A site built from strands and loops, where charged side chains lie among nonpolar ones and backbone groups are open to water, poses a problem of exchange: a binder must cover the greasy surface while replacing the hydrogen bonds of the water it displaces. Here the site belonged to a phosphoesterase, and the binder was a nanobody (VHH). All structures and effects on binding were predicted by computer, and none was measured.

Target sequence: MLIGIMSDTHDNLPAIRKAVEFFNERNVDLVIHAGDYVAPFVARELKKLKAPLKGVFGNNDGERKGLYEALGIYDELIELEADGMKIAVTHGTNEVLVKALAHSRLYDVVVVGHTHRYEIQEVGRTVLVNPGEVCGYVTGVKSVALLDTRKREVQIINIDNGELLGAMSL

Starting nanobody: EVQLVESGGGLVQPGRSLTLSCAASGFTVSDYYMGWYRQAPGKQRELVAAINRRGTIYADSVKGRFTISRDNAKNSIYLQMNSLRPEDTALYYCARGVVSQDESKIVWGQGTQVTVSS

Backbone model:
């Protein structure tokens, strides 16, 4: 299964369009959004994804009813399993929760956002993945992640030029 | 004191080969995530290849042409670069650490220049 991972889109419709086009071109099987959409109108671009979208709320997501109705987002923590790989997703506003999830030994991958800075970090058996920001407002770098659950690889990719920013074997 | 020292860069013609070396001191390379990055003029630094205890990873643009390896006896990593192209021209860095946009979390070498030109 090839999973696209994005976060912190912050209403940047042109950047969201680039991320959607990138994931559709790569024929991802699922897209995870780790929060901070922010307004429900971003759904007009996100619904262009060929793959299903799953996600969580971030700290800036105030229109939660609208996000639920438009995109099906309903929680601050979700869990999923793909090809035997156990994945948790939370935005990362609560650092204690992130540490607890990463050290729990329950997950192979924990997906976060919030900091706007991409990162792949080993925490014992668990890999903590932050795809960075799609919006580019904080760092100037627009990035997403690709998680291949069969090859057991994760990559961070610049969506403006397609360059590999980082990668790790799982 | 942790240090990474790269060597092996130079000017070569397209289609030729180079081997980059990274000698590490102050830590054991086999205990860490190690990588080769490159930065071309006007571009962001990008990952070329990485090695950890689980395996190796390559950027798509170099897969099949470049090989990362580790020699624990010499506490070093290497990058074998075959079939070099002008697009491979860049400053190449050895790195230790996590994949992080916060560069203060990564230990960098000084870099070695590779120039591929007729």
């Amino acid at each position: 299964m090839l999973i696209g991972i994005m976060s912190d889109t912050h209403d940047n419709l042109p950047a969201i369009r680039k991320a959607v086009e990138f994931f559709n071109e790569r024929n991802v099987d699922l897209v995870i959004h780790a929060g901070d959409y922010v307004a429900p109108f971003v759904a007009r671009e996100l619904k262009k994804l060929k793959a299903p979208l799953k996600g969580v709320f971030g700290n800036n997501d105030g229109e939660r009813k609208g996000l639920y109705e438009a995109l099906g987002i309903y929680d601050e923590l979700i869990e999923l399993e793909a090809d035997g790989m156990k994945i948790a997703v939370t935005h990362g506003t609560n650092e204690v929760l992130v540490k607890a999830l990463a050290h729990s030994r329950l997950y192979d991958v924990v997906v976060v956002g919030h900091t706007h800075r991409y990162e792949i970090q080993e925490v014992g058996r668990t890999v903590l993945v932050n795809p960075g920001e799609v919006c580019g407002y904080v760092t100037g770098v627009k990035s997403v992640a690709l998680l291949d659950t069969r090859k057991r690889e994760v990559q961070i990719i610049n969506i403006d030029n397609g360059e590999l920013l980082g990668a790790m074997s799982l | 004191e942790v240090q990474l020292v790269e060597s092996g860069g130079g000017l070569v013609q397209p289609g030729r080969s180079l081997t980059l070396s990274c000698a590490a001191s102050g830590f054991t390379v086999s205990d860490y995530y190690m990588g080769w990055y490159r930065q071309a003029p006007g571009k962001q630094r990008e990952l070329v290849a990485a090695i950890n205890r689980r395996g190796t990873i390559y950027a798509d643009s170099v897969k099949g042409r470049f090989t990362i390896s580790r020699d624990n006896a010499k506490n070093s990593i290497y990058l074998q670069m075959n079939s070099l192209r002008p697009e491979d021209t860049a400053l190449y860095y050895c790195a230790r650490g996590v994949v992080s946009q916060d560069e203060s979390k990564i230990v960098w070498g000084q870099g070695t220049q590779v120039t591929v030109s007729s």

Residues are numbered sequentially along each chain, not by an antibody scheme. Each mutant was made from the baseline, the best design up to that point.

## Mutant 1: G55L

The binder's G55, in CDR2, only grazed the target's S169. With leucine in its place, the baseline was predicted to remain by far the better binder. The mutant could not be placed reliably on the target, so its contacts offered no explanation.

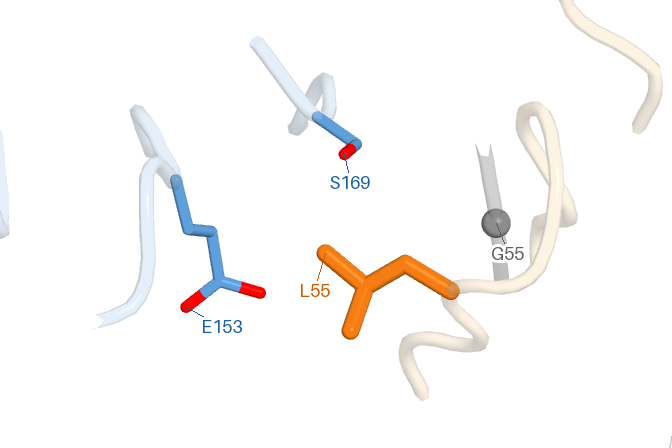
G55L is shown with the old residue in gray, the new side chain in orange and target residues E153 and S169 in blue. Each close-up shows one of several predicted models, with close polar atoms joined by dashes; the description keeps to bonds found in a majority of the models.

## Mutant 2: G55Y

The same glycine, beside target S169, became tyrosine. For G55Y, predicted binding was far lower, and again no dependable complex emerged. Since aliphatic and aromatic replacements fared alike, the loop may need glycine's small size or backbone freedom.

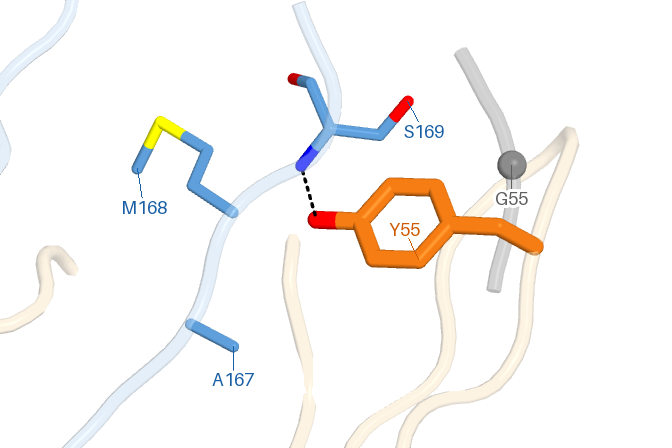
G55Y is shown with target residues A167, M168 and S169.

## Mutant 3: Y33T/N52M

The binder's Y33, in CDR1, hydrogen-bonded to the backbone of target A167 and lay against M168. Its N52, in CDR2, brushed target E122, M168 and S169. Under Y33T/N52M, computed affinity went down.

T33 formed a hydrogen bond to target E122, and M52 rested on M168 and S169. However, binder R54 lost its salt bridge to E122, and framework residues Q44 and L47 lost hydrogen bonds to target N158 and L164. These losses probably outweighed the gains, though neither edit could be blamed alone.

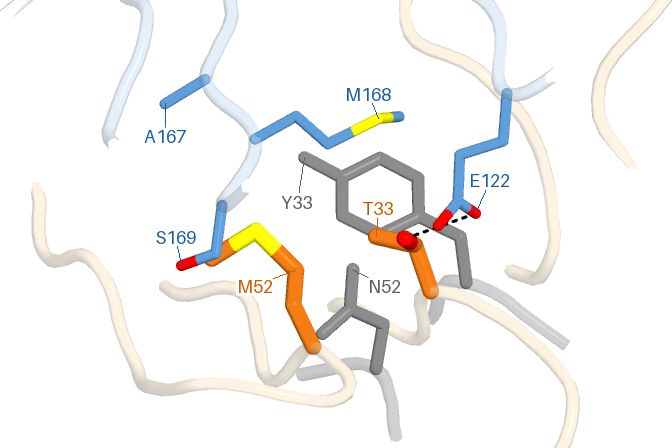
Y33T/N52M is shown with target residues E122, A167, M168 and S169.

## Mutant 4: N52L

N52, with its light contacts to target E122, M168 and S169, was next changed alone, to leucine. Had the edit gone ahead, the baseline was expected to be much the better binder. No trustworthy binding geometry was found. Leucine is close to asparagine in size, so the cause may have been lost polarity or an awkward nonpolar branch.

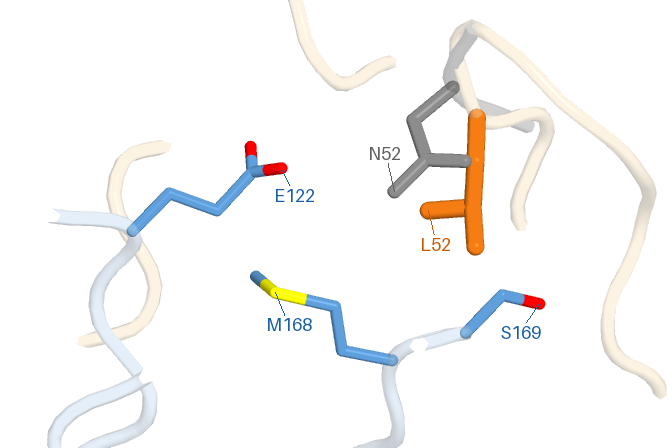
N52L is laid onto the earlier design's pose, with target residues E122, M168 and S169.

## Mutant 5: N52H

Histidine replaced the same lightly engaged asparagine. For N52H, modelled binding was about steady, and the baseline was retained. H52 lay against target M168 and S169 and hydrogen-bonded to the S169 backbone. Set beside the leucine and methionine mutants, this suggested that the position accepts some bulk if the side chain can still make a good hydrogen bond.

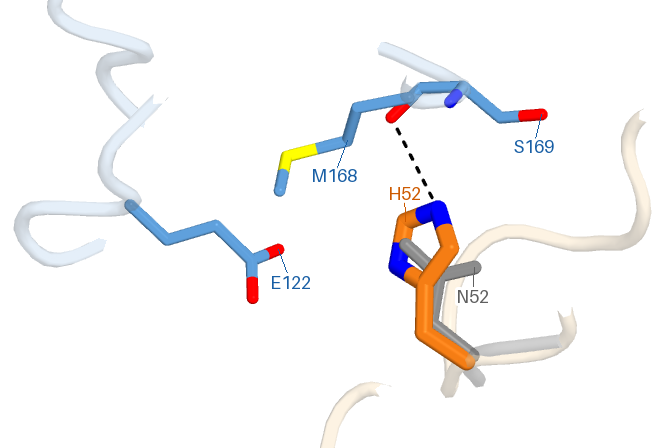
N52H is shown with target residues E122, M168 and S169.

## Mutant 6: V98A/E103D

In the binder's CDR3, V98 rested on target Q121, while E103 had no lasting contact. Under V98A/E103D, predicted affinity went up, and both edits entered the baseline.

A98 still touched Q121. Elsewhere, binder N52 gained a hydrogen bond to the backbone of target S169, and binder S100 eased away from target E119. The shorter side chains may have let the nanobody settle differently, but their contributions could not be separated.

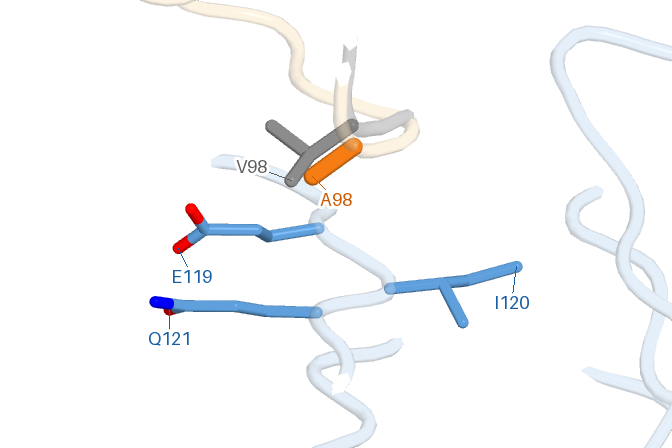
V98A is shown with target residues E119, I120 and Q121.

## Mutant 7: R54L

The binder's R54, in CDR2, formed a salt bridge with target E122 and lay along S169 and L170. With leucine substituted, the baseline was predicted to be the better binder. L54 kept only the L170 contact. Arginine probably suited this spot because it combines a long stem for packing with a positive tip for the carboxylate.

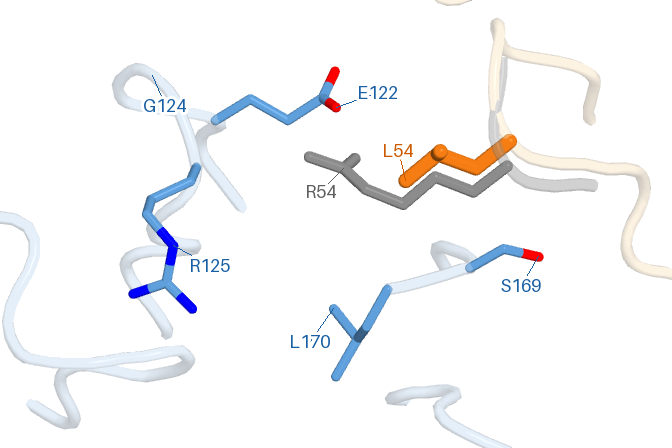
R54L is shown with target residues E122, G124, R125, S169 and L170.

## Mutant 8: Y33F/R54F

Phenylalanine replaced both Y33, which bonded to the backbone of target A167, and R54, which paired with target E122. For Y33F/R54F, computed binding was far lower.

The rings preserved packing against target M168, S169 and L170, but both polar links vanished, as did the backbone bond between binder L47 and target L164. A new hydrogen bond from binder R53 to the backbone of target G124 apparently did not compensate. Packing alone seemed insufficient, although each edit's share remained unknown.

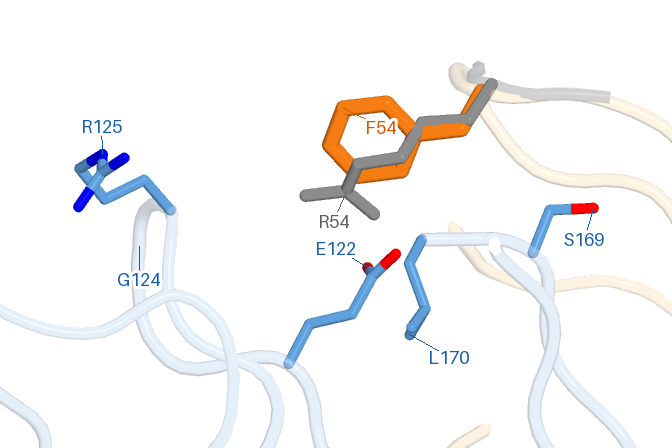
R54F is shown with target residues E122, G124, R125, S169 and L170.

## Mutant 9: T56I

The binder's T56, in CDR2, made only glancing contact with target S169. With isoleucine there, the baseline was expected to be roughly matched, and the edit was not kept. I56 touched S169 just as lightly, suggesting that neither side chain contributed much.

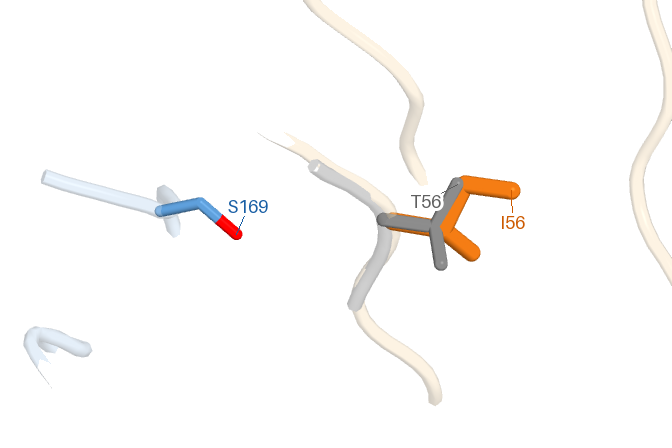
T56I is shown with target residue S169.

## Mutant 10: Y32K

The binder's Y32, in CDR1, had no persistent contact with the target. Under Y32K, modelled affinity rose, and the mutant became the baseline. K32 found no steady partner either, and the only new contact was distant packing between binder E46 and target E163. The contacts did not explain the gain.

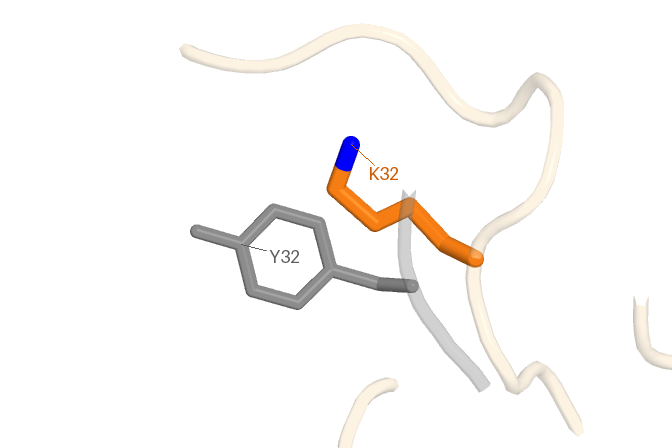
Y32K is shown with no target residue near enough to be drawn.

## Mutant 11: S100T

In CDR3, the binder's S100 now only skimmed target Y118 and E119. For S100T, predicted binding was lower. Threonine made the same faint contacts, but binder K105 lost its salt bridge to E119. The added methyl group may have shifted the loop enough to separate the charges.

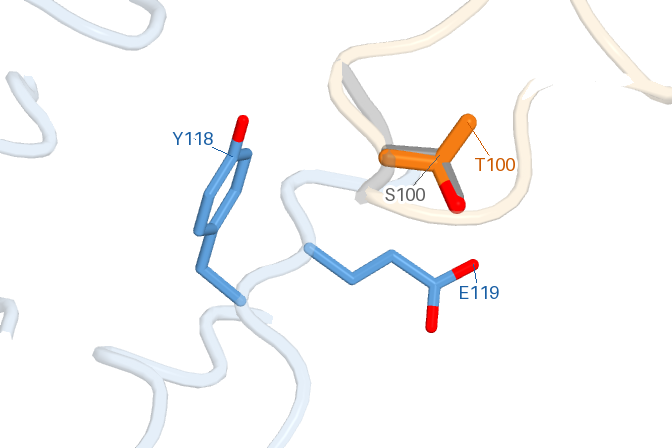
S100T is shown with target residues Y118 and E119.

## Mutant 12: I57Y

The binder's I57, in CDR2, nestled against target E153, A167, M168 and S169. Under I57Y, computed affinity fell.

Y57 reached target L164 and hydrogen-bonded to Q155, but gave up M168 and S169. Binder Q44 also lost its hydrogen bond to target N158. The longer ring probably fitted this patch less well than compact isoleucine and disturbed the framework's seating.

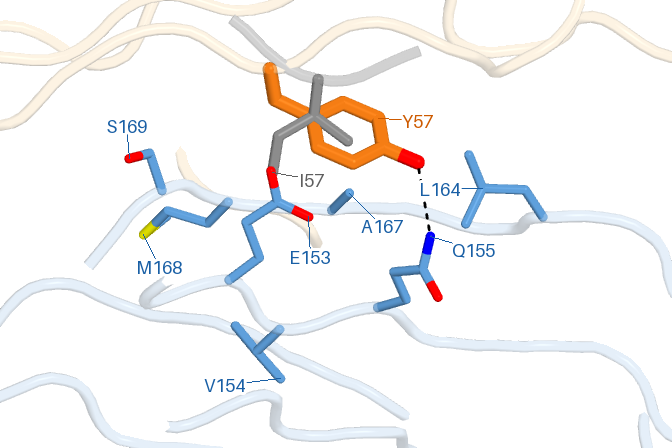
I57Y is shown with target residues including E153, Q155, L164, A167, M168 and S169.

## Mutant 13: Y33N

Y33, still bonded to the backbone of target A167 and resting on M168, became asparagine. With this edit, the baseline was predicted to be outperformed, so Y33N was carried forward.

N33 kept the M168 contact and traded the backbone bond for one to target E122, which lost a salt bridge with binder R53. Salt bridges formed from binder K43 and D60 to target E163 and R26, respectively, and binder V99 reached target A167. Asparagine's advantage may have been that it engaged both E122 and M168, whereas threonine and phenylalanine, in their double mutants, had each engaged only one.

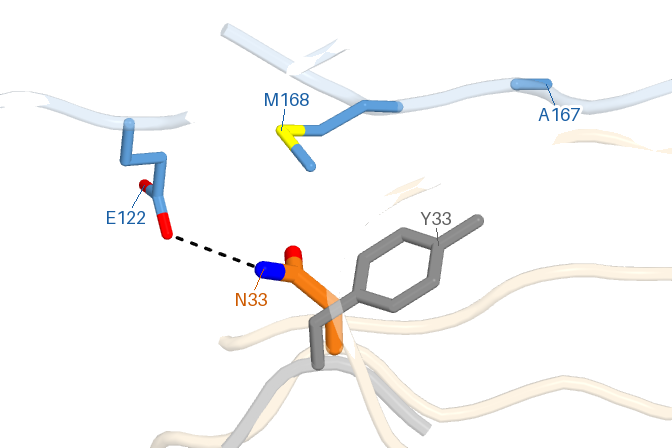
Y33N is shown with target residues E122, A167 and M168.

## Mutant 14: Y58M

The binder's Y58, in CDR2, lay at the fringe of target Q155 and L164. For Y58M, modelled binding was essentially unchanged, and the baseline stood. M58 made no lasting contact, so tyrosine's marginal ones had probably counted for little.

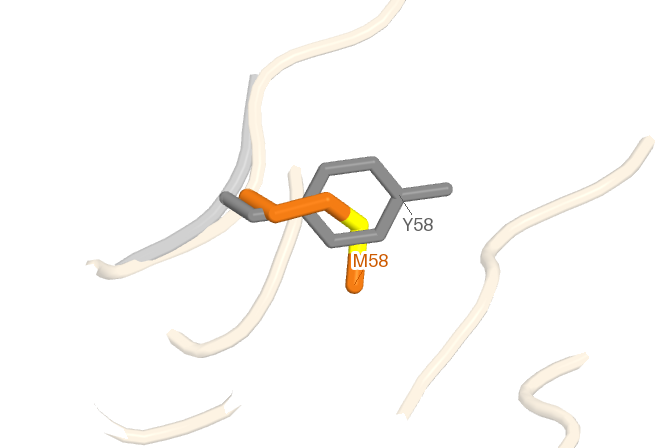
Y58M is shown with no target residue close enough to appear.

## Mutant 15: N33K

Lysine replaced the binder's N33, which linked target E122 and M168. Under N33K, predicted affinity went down. K33 still lay against M168 but did not bond to E122, which paired with binder R53 again. Lysine was perhaps too long to place its amine where the amide had been, despite its complementary charge.

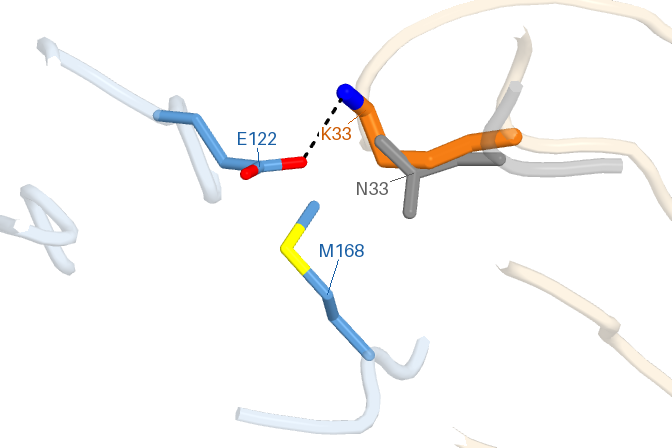
N33K is shown with target residues E122 and M168.

## What the site favored

The best design was mutant 13, carrying Y32K/Y33N/V98A/E103D. It was predicted to bind far better than the starting nanobody, with a confidently modelled interface.

Final nanobody: EVQLVESGGGLVQPGRSLTLSCAASGFTVSDKNMGWYRQAPGKQRELVAAINRRGTIYADSVKGRFTISRDNAKNSIYLQMNSLRPEDTALYYCARGAVSQDDSKIVWGQGTQVTVSS

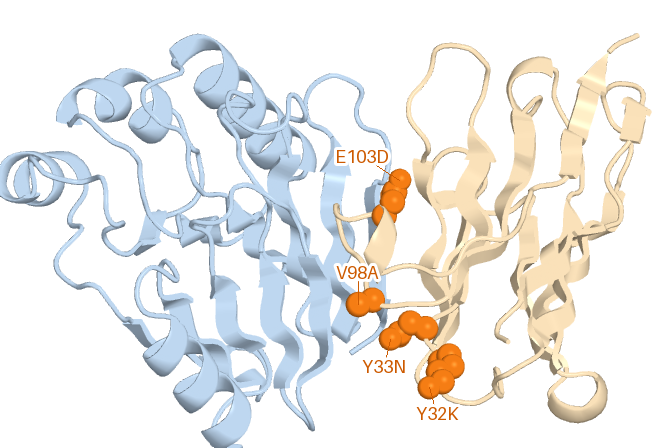
The final complex is shown with the target in pale blue, the binder in pale orange and the side chains that differ from the start as orange spheres.

The modelled interface rested on backbone hydrogen bonds from binder L47, V99 and Q101 to target L164, I120 and Y118, respectively. Around them, binder K43, D60 and K105 formed salt bridges with target E163, R26 and E119, and binder Q44 bonded to target N158. None of these binder positions was edited, so their preferences remained untested.

Near target E122 and the stretch from A167 to L170, the predictions favored binder side chains that combined close fit with polar bonding: asparagine at 33, asparagine or histidine at 52, and arginine at 54. They also favored glycine at 55, compact isoleucine at 57 and serine at 100. K32 and the A98/D103 pair helped for less evident reasons, while 56 and 58 tolerated the edits tried. The predictions argued against added bulk at 55, 57 or 100, lysine at 33, and purely nonpolar side chains at 52 or 54.